Designing an antibody against a DUF2007 domain-containing protein

The target is a DUF2007 domain-containing protein from a Flavobacteriales bacterium: MTNNWIKVYTSTEPYKIELLKGFLLKHNIKAISINKKDSSYLVFGDIELFVTSKDVLHAKNLINKQEDEQDA

The starting binder is an antibody Fv: VH: EVQLVQSGGGLVKPGGSLRLSCAASGITFSSSFMSWVRQAPGKGLEWVSVIYNKSFINYADSVKGRFTISRDNSKNTLYLQMNSLRAEDTAVYYCARIPPGGDTSFYFEYWGQGTLVTVSS VL: DIQMTQSPSSLSASVGDRVTITCRASQSTSTYLNWYQQKPGKAPKLLIYAASTLQSGVPSRFSGSGSETEFTLTISSLHPDDFATYYCQQRDLVFIYTFGQGTKVEIK

A model of the two together, with the target as the first chain:
């Protein structure tokens, strides 16, 4: 069964994307990022973070945990 | 003016404990990665730990299970609780700030003055 | 873990000499390498980040280059103030940090 890449997060801040990629990898979730700014258009796009379909629920839970603790 | 002011060092016997503090001013503390880096006498720099928040913490293998990094954002203060201290933990300990921002090299921008910890019988 | 090896471990040079310090990573990563200067009894000071970007206030005689596994710090014309130990530093994808062992630069 082929796993599809599913968007789980977006940000205009590269450091936030890199932080989340590292955090997800610590939990054995491989993530990739796509920077819309590199698409031959003007630099207006976000950086989008993707995981495979098997990891979507776990990744979203981990990302929400990071945001909740940041707000605490 | 950015300042990282450290305290809590001293002499302790093997097996003992110390808590280091690093009080920050002039930065947005709550959004910063914070780190501890140590340097044994006459030796190079050795990374010890980094914290972003309670669920994003890393340690060097040499200190895992013995050291605990923490932060109190309401006091702009970083801590290192050091337990089960060994002679090889003797070093000057620096706290360092990693700026939040668009740069992905996550460099140590500002450093505290250093605190000496001596572990000796 | 990424291991960082600096070369040379120490050197002696005269004022005005060009000095080059090499840092080699044990594996290539998508992260960039940073350089620090440390003088005796002082905290380290950031010189260069992201392999080649000079930190504010750092003299232009310092420069950095390299990518993937091999990086260099160059001092184009050595000054007496440059007597110090230099460290490279990188992190892996999960934010484990590693410093090189250091390069001590002594002025003849």
């Amino acid at each position: 069964m082929t796993n599809n890449w599913i968007k789980v997060y977006t940000s205009t801040e590269p450091y936030k994307i890199e932080l989340l990629k590292g955090f997800l990898l610590k939990h054995n979730i491989k993530a990739i990022s796509i920077n819309k700014k590199d698409s031959s258009y003007l630099v207006f796009g976000d950086i989008e973070l993707f995981v495979t379909s098997k990891d979507v629920l776990h990744a979203k839970n981990l990302i929400n945990k990071q945001e909740d603790e940041q707000d605490a | 003016e950015v300042q990282l002011v450290q305290s809590g060092g001293g002499l302790v016997k093997p097996g003992g404990s110390l808590r280091l503090s690093c009080a920050a001013s002039g930065i947005t503390f709550s959004s910063s990665f914070m780190s501890w880096v140590r340097q044994a006498p006459g030796k190079g720099l050795e990374w010890v730990s980094v914290i972003y928040n309670k669920s994003f913490i890393n340690y060097a293998d040499s200190v895992k299970g013995r050291f605990t990094i923490s932060r109190d954002n309401s006091k702009n203060t970083l801590y290192l609780q050091m337990n089960s201290l060994r002679a090889e933990d003797t070093a000057v300990y620096y706290c360092a700030r990693i700026p939040p921002g668009g740069d992905t090299s996550f460099y140590f921008e500002y450093w505290g003055q250093g605190t000496l910890v001596t572990v000796s019988s | 873990d990424i291991q960082m090896t600096q070369s040379p471990s120490s050197l002696s040079a005269s004022v005005g000499d060009r000095v080059t310090i090499t840092c080699r990573a044990s594996q290539s990563t998508s992260t960039y390498l940073n350089w620090y200067q440390q003088k005796p009894g002082k905290a380290p000071k950031l010189l260069i980040y992201a392999a080649s970007t000079l930190q504010s206030g750092v003299p232009s005689r310092f420069s950095g280059s390299g990518s993937e596994t091999e990086f260099t710090l160059t001092i184009s014309s050595l000054h007496p103030d440059d007597f110090a130990t230099y460290y490279c530093q990188q992190r892996d994808l999960v934010f484990i940090y590693t410093f090189g062992q250091g390069t001590k630069v002594e002025i003849k």

The site is mostly helical. Target residues P14, Y15, L19, F23 and L25 offer nonpolar surface among the charged E18 and K26, and K65, Q66, E69 and Q70 form a polar patch. Binder residues are marked HC or LC for heavy or light chain, and numbering is sequential along each chain. All structures and changes in binding here come from computation, not measurement. Each step mutates the current lead, the best design so far.

LC L93, in CDR-L3, rests against target L25. What does LC L93N do?

It makes a far poorer predicted binder, with no reliable pose. Asparagine puts a polar amide close to the backbone, which probably leaves too little hydrocarbon to cover L25.

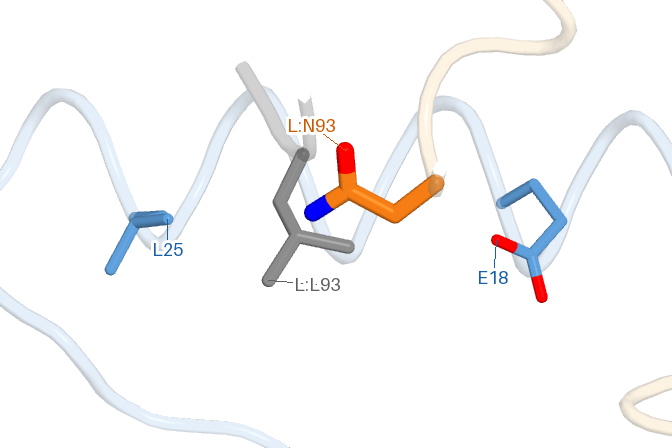
LC L93N is shown with the old side chain in gray, the new one in orange, and target E18 and L25 in blue. Each close-up shows one of several predicted models, with close polar atoms joined by dashes; the discussion ignores those that don't recur across predictions.

The ring of LC F95, in the same loop, lies against target E18, L19 and G22. How does LC F95Y fare?

The variant is a far poorer predicted binder and cannot be placed with confidence. Target G22 has no side chain, so a ring can approach the helix closely, and there may be neither room nor a partner for an added hydroxyl.

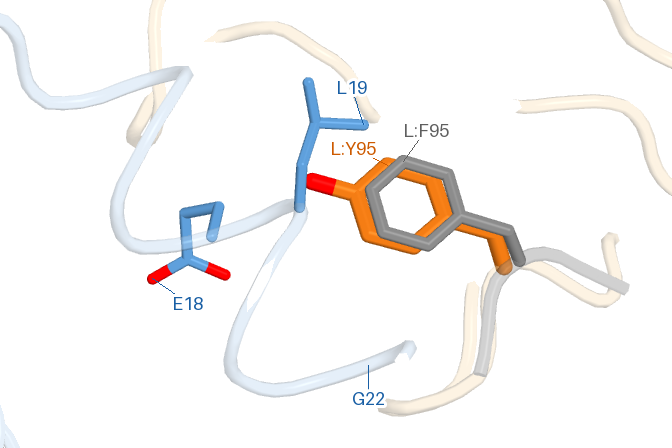
LC F95Y is shown with target E18, L19 and G22.

What if LC F95M replaces that ring on target E18, L19 and G22 with a flexible, nonpolar chain?

This is a poorer predicted binder, though the loss is smaller than with tyrosine. Its pose is uncertain, but methionine plausibly keeps some nonpolar contact while lacking the ring's flat face.

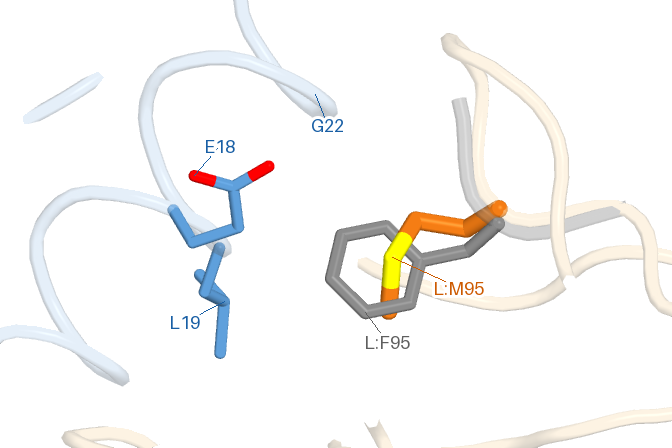
LC F95M is overlaid on the lead's pose beside target E18, L19 and G22.

LC R91, also in CDR-L3, lies against target E18 and forms a salt bridge with it. What follows from LC R91Q?

A far poorer predicted binder results, without a dependable pose. Glutamine is shorter and neutral, so loss of the charge pair is the likely cause.

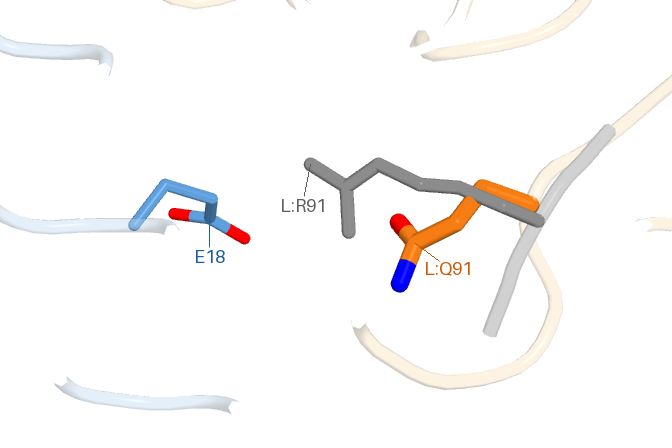
LC R91Q is overlaid on the lead's pose beside target E18.

In CDR-H2, HC Y52 hydrogen-bonds to target K16 and Q70 and presses against L19 and Q70. What is the effect of HC Y52V?

The design becomes a far poorer predicted binder, and its placement is unclear. Valine cannot form side-chain hydrogen bonds and is probably too short to fill the ring's space.

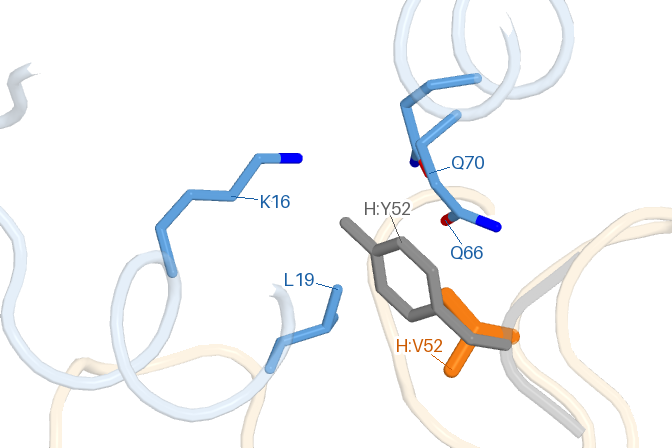
HC Y52V is overlaid on the lead's pose beside target K16, L19, Q66 and Q70.

HC Y52Q offers target K16, L19 and Q70 an amide in place of the same tyrosine. How does it compare with the current lead?

It too is a far poorer predicted binder with no settled pose. The two mutations suggest that this position needs the tyrosine's combination of reach, ring surface and polar tip.

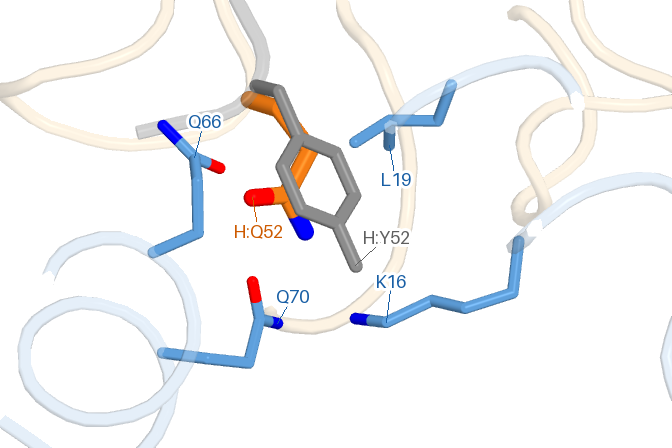
HC Y52Q is overlaid on the lead's pose beside target K16, L19, Q66 and Q70.

HC G102, in CDR-H3, only grazes target P14 and Y15. What happens with HC G102V?

Valine gives a far poorer predicted binder. No trustworthy pose shows why, but a side chain that branches next to the backbone may distort the loop.

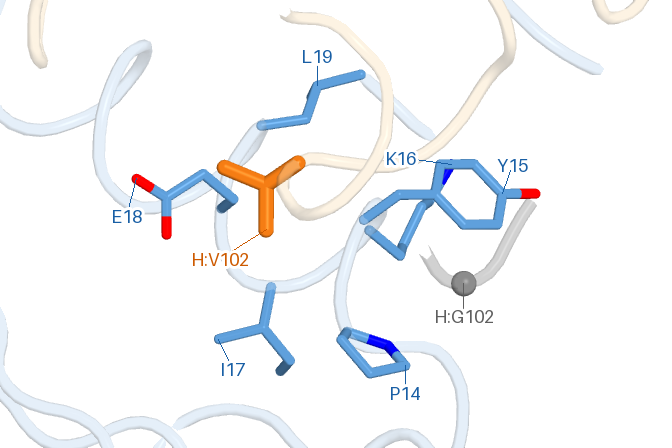
HC G102V is overlaid on the lead's pose beside target P14, Y15, K16, I17, E18 and L19.

HC S55, in CDR-H2, touches target F23 and makes both backbone and side-chain hydrogen bonds with E69. What does HC S55I bring?

The variant is a far better predicted binder and becomes the current lead. Isoleucine gives up those hydrogen bonds and nestles against target F23, K65, Q66 and E69. Even charged and polar residues have hydrocarbon stems, and covering these along with the F23 ring probably outweighs bonds that water can replace.

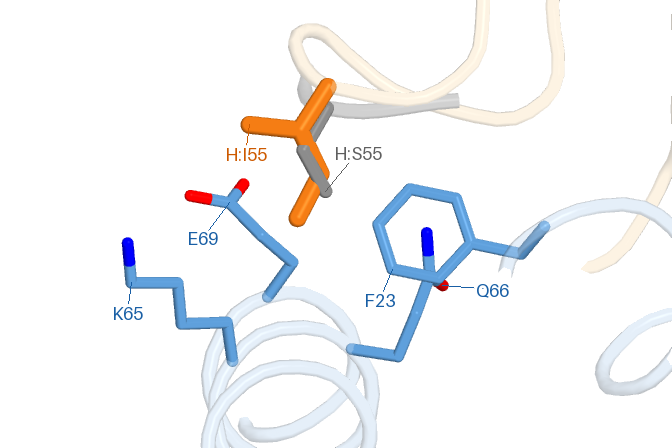
HC S55I is shown with target F23, K65, Q66 and E69.

Nearby, HC N53 hydrogen-bonds to target Q66 and touches E69. How does the current lead respond to HC N53D?

It turns into a far poorer predicted binder with an uncertain pose. Aspartate has nearly the same shape, but it loses the amide's hydrogen-bond donor and may be repelled by E69.

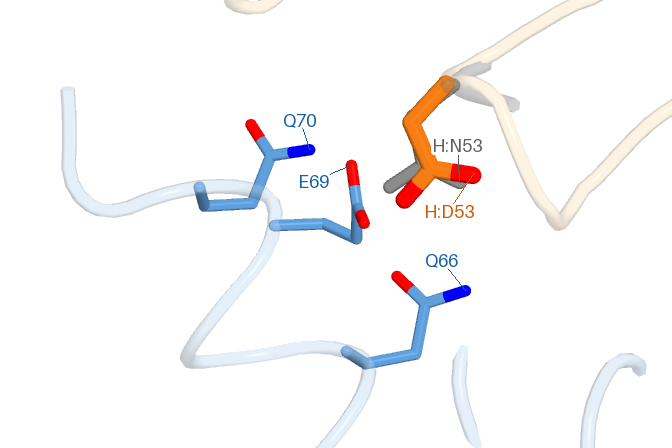
HC N53D is overlaid on the lead's pose beside target Q66, E69 and Q70.

HC I55 now sits against target F23, K65, Q66 and E69. What comes of HC I55P?

Proline yields a far poorer predicted binder, with no reliable placement. Its ring restricts the backbone and reaches less far, so it may both bend CDR-H2 and uncover this patch.

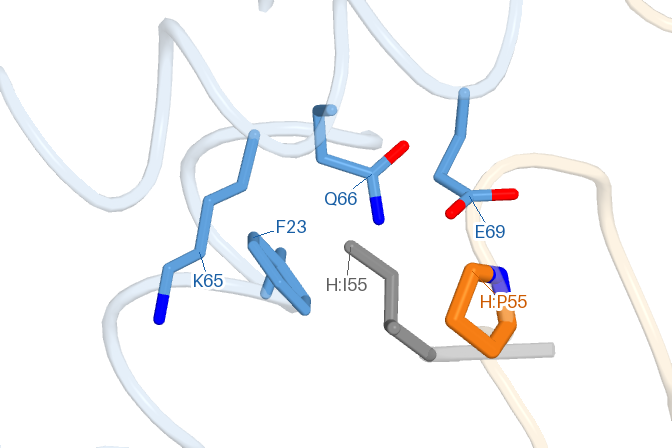
HC I55P is overlaid on the lead's pose beside target F23, K65, Q66 and E69.

HC G102 still just brushes target P14 and Y15. What does a negative charge do here, in HC G102D?

The result is a better predicted binder, and the current lead now carries HC S55I and G102D. The aspartate only skims P14, while HC F33 gains a backbone hydrogen bond to target Y15. The benefit may therefore be indirect, through a shift in the loops.

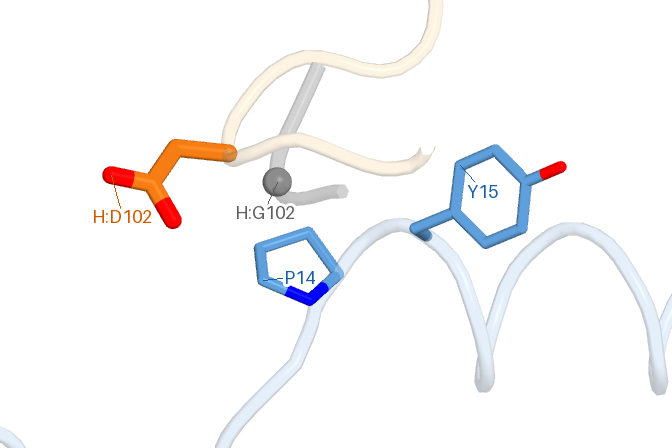
HC G102D is shown with target P14 and Y15.

HC N58 hydrogen-bonds to target K26, HC F106 lies on target Y15 and E18, and LC R91 pairs with that same E18. What happens when HC N58W, HC F106W and LC R91H are combined?

Together they make a far poorer predicted binder that lacks a clear pose. Histidine is short and mostly neutral, so it probably loses the salt bridge, and either tryptophan could crowd the interface. The loss cannot be assigned to any one mutation.

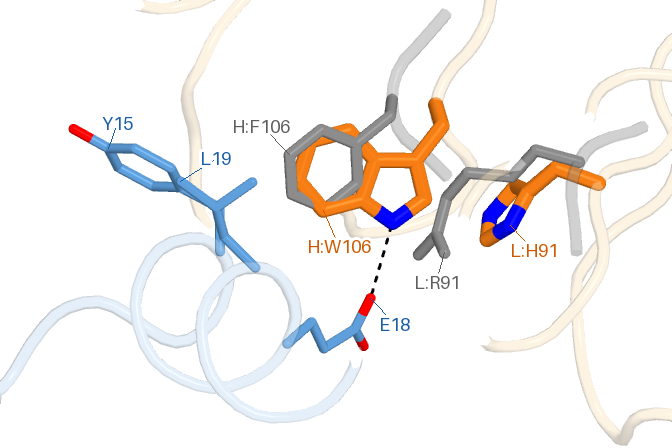
HC F106W and LC R91H are shown with target Y15, E18 and L19.

HC S32 in CDR-H1 and HC P99 in CDR-H3 scarcely reach target Y15, and HC D102 skims target P14. How do HC S32Y, P99E and D102G fare together?

This combination is a better predicted binder and becomes the current lead. Neither HC Y32 nor HC E99 keeps a steady hold on the target, and the restored glycine only grazes P14. Elsewhere, HC N53 gains a hydrogen bond to target Q70, HC F33 loses its bond to target Y15, and LC F95 loses contact with target G22. The loops may settle differently, but the contacts neither explain the gain nor single out a mutation.

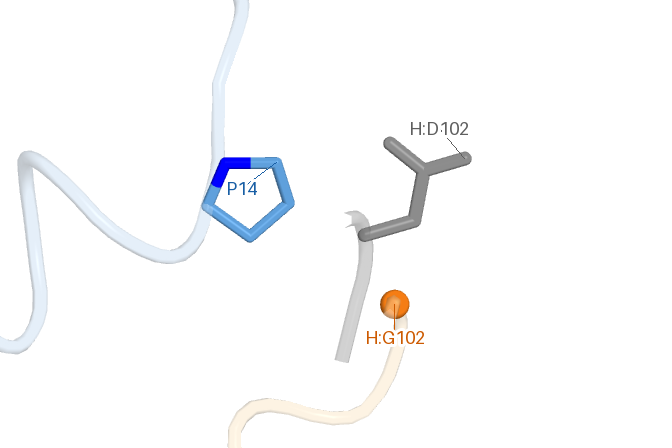
HC D102G is shown with target P14.

In the current lead, LC F95 rests on target E18 and L19. What is the effect of LC F95S?

With serine, the design is a far poorer predicted binder and has no dependable pose. A small polar side chain probably leaves bare the surface that the ring covers.

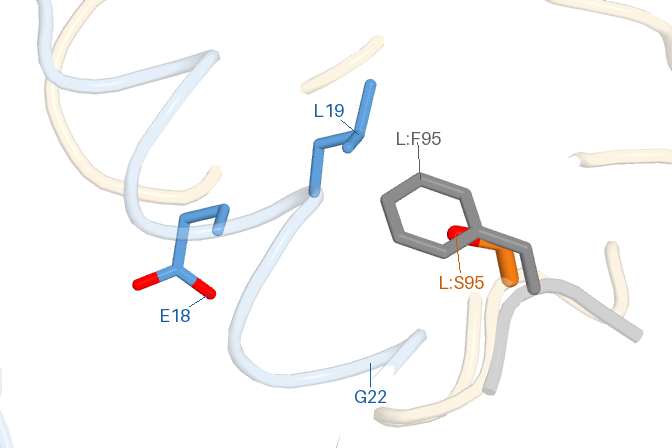
LC F95S is shown with target E18, L19 and G22.

HC G102 makes only glancing contact with target P14. What does a positive charge do here, in HC G102K?

The variant is about as good a predicted binder as the current lead, which stays. Lysine likewise grazes P14, and the hydrogen bonds from HC S30 and HC N53 to target Q70 disappear. Since this position accepts both lysine and aspartate, valine's shape seems a likelier problem than bulk alone.

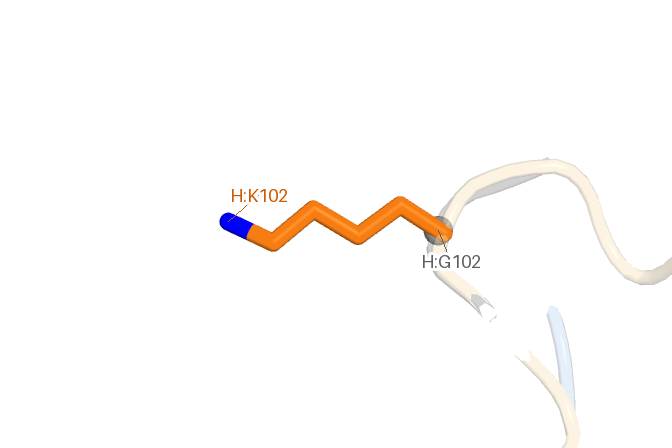
HC G102K is shown with no target residue close enough to draw.

LC V94, in CDR-L3, leans on target L25 and K26. What follows from LC V94T?

It gives neither a better nor a poorer predicted binder to any clear degree, so valine stays. Threonine keeps both contacts, probably because its shape is so similar. The HC S30 and HC N53 bonds to target Q70 are lost, as is a salt bridge from HC K54 to target E69, apparently at little cost.

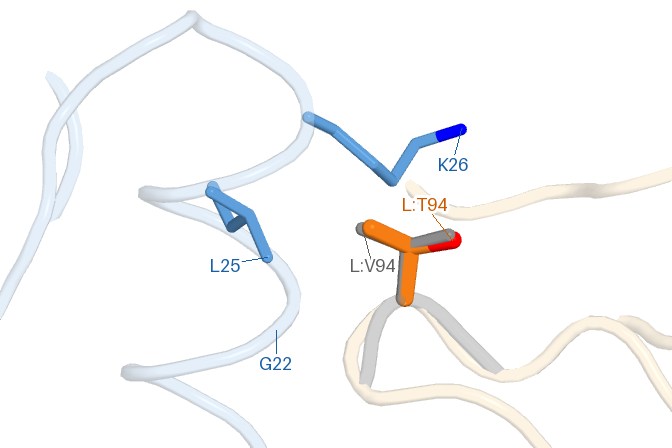
LC V94T is shown with target G22, L25 and K26.

LC L93 still rests against target L25. How does LC L93E turn out?

Glutamate makes a comparable predicted binder, and the current lead keeps leucine. The new side chain still touches L25. With one more methylene than asparagine, it can plausibly lay its stem there while holding its charge toward water.

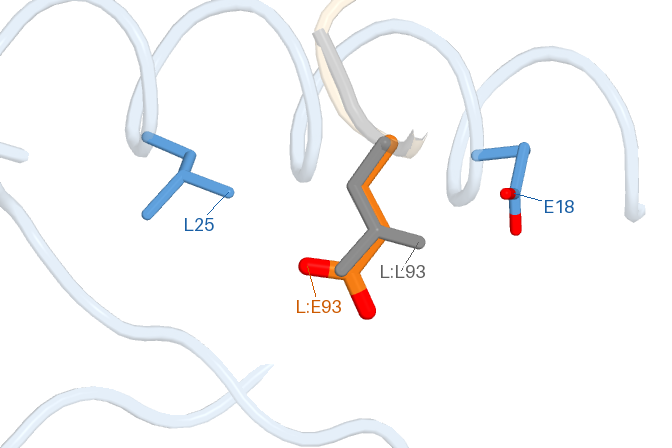
LC L93E is shown with target E18 and L25.

The best design overall carries HC S32Y, S55I and P99E, and is a far better predicted binder than the start, with a confidently modelled interface: VH: EVQLVQSGGGLVKPGGSLRLSCAASGITFSSYFMSWVRQAPGKGLEWVSVIYNKIFINYADSVKGRFTISRDNSKNTLYLQMNSLRAEDTAVYYCARIEPGGDTSFYFEYWGQGTLVTVSS VL: DIQMTQSPSSLSASVGDRVTITCRASQSTSTYLNWYQQKPGKAPKLLIYAASTLQSGVPSRFSGSGSETEFTLTISSLHPDDFATYYCQQRDLVFIYTFGQGTKVEIK

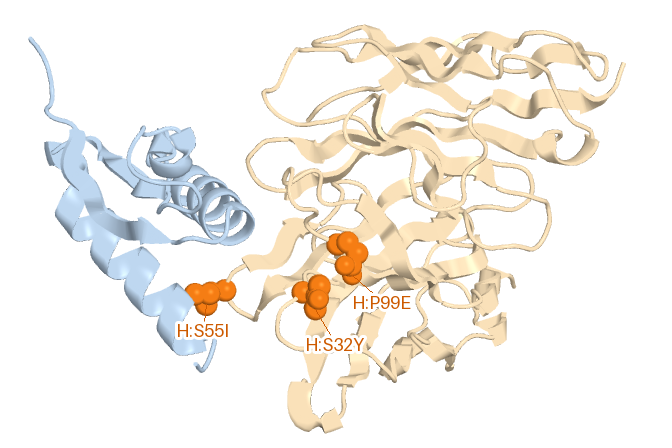
The whole final complex is shown with the target in pale blue, the binder in pale orange, and side chains that differ from the start as orange spheres.

Against this target, the predictions favor close nonpolar contact supported by a few specific polar partners. They favor isoleucine at HC 55 against target F23 and the neighboring stems, tyrosine at HC 52 across target L19 and Q70, and a neutral amide at HC 53 beside target Q66 and E69. On the light chain, they favor arginine at LC 91 to pair with target E18 and phenylalanine at LC 95 over target E18 and L19. HC Y32 and HC E99 are supported only as part of a group, and HC N58 and HC F106 are never changed alone.

There is more freedom at LC 93 (leucine or glutamate), LC 94 (valine or threonine) and HC 102 (glycine, aspartate or lysine). The predictions argue against removing the charge at LC 91, losing the ring at HC 52 or LC 95, or adding a hydroxyl to the latter. They also disfavor aspartate at HC 53, proline at HC 55, valine at HC 102 and asparagine at LC 93.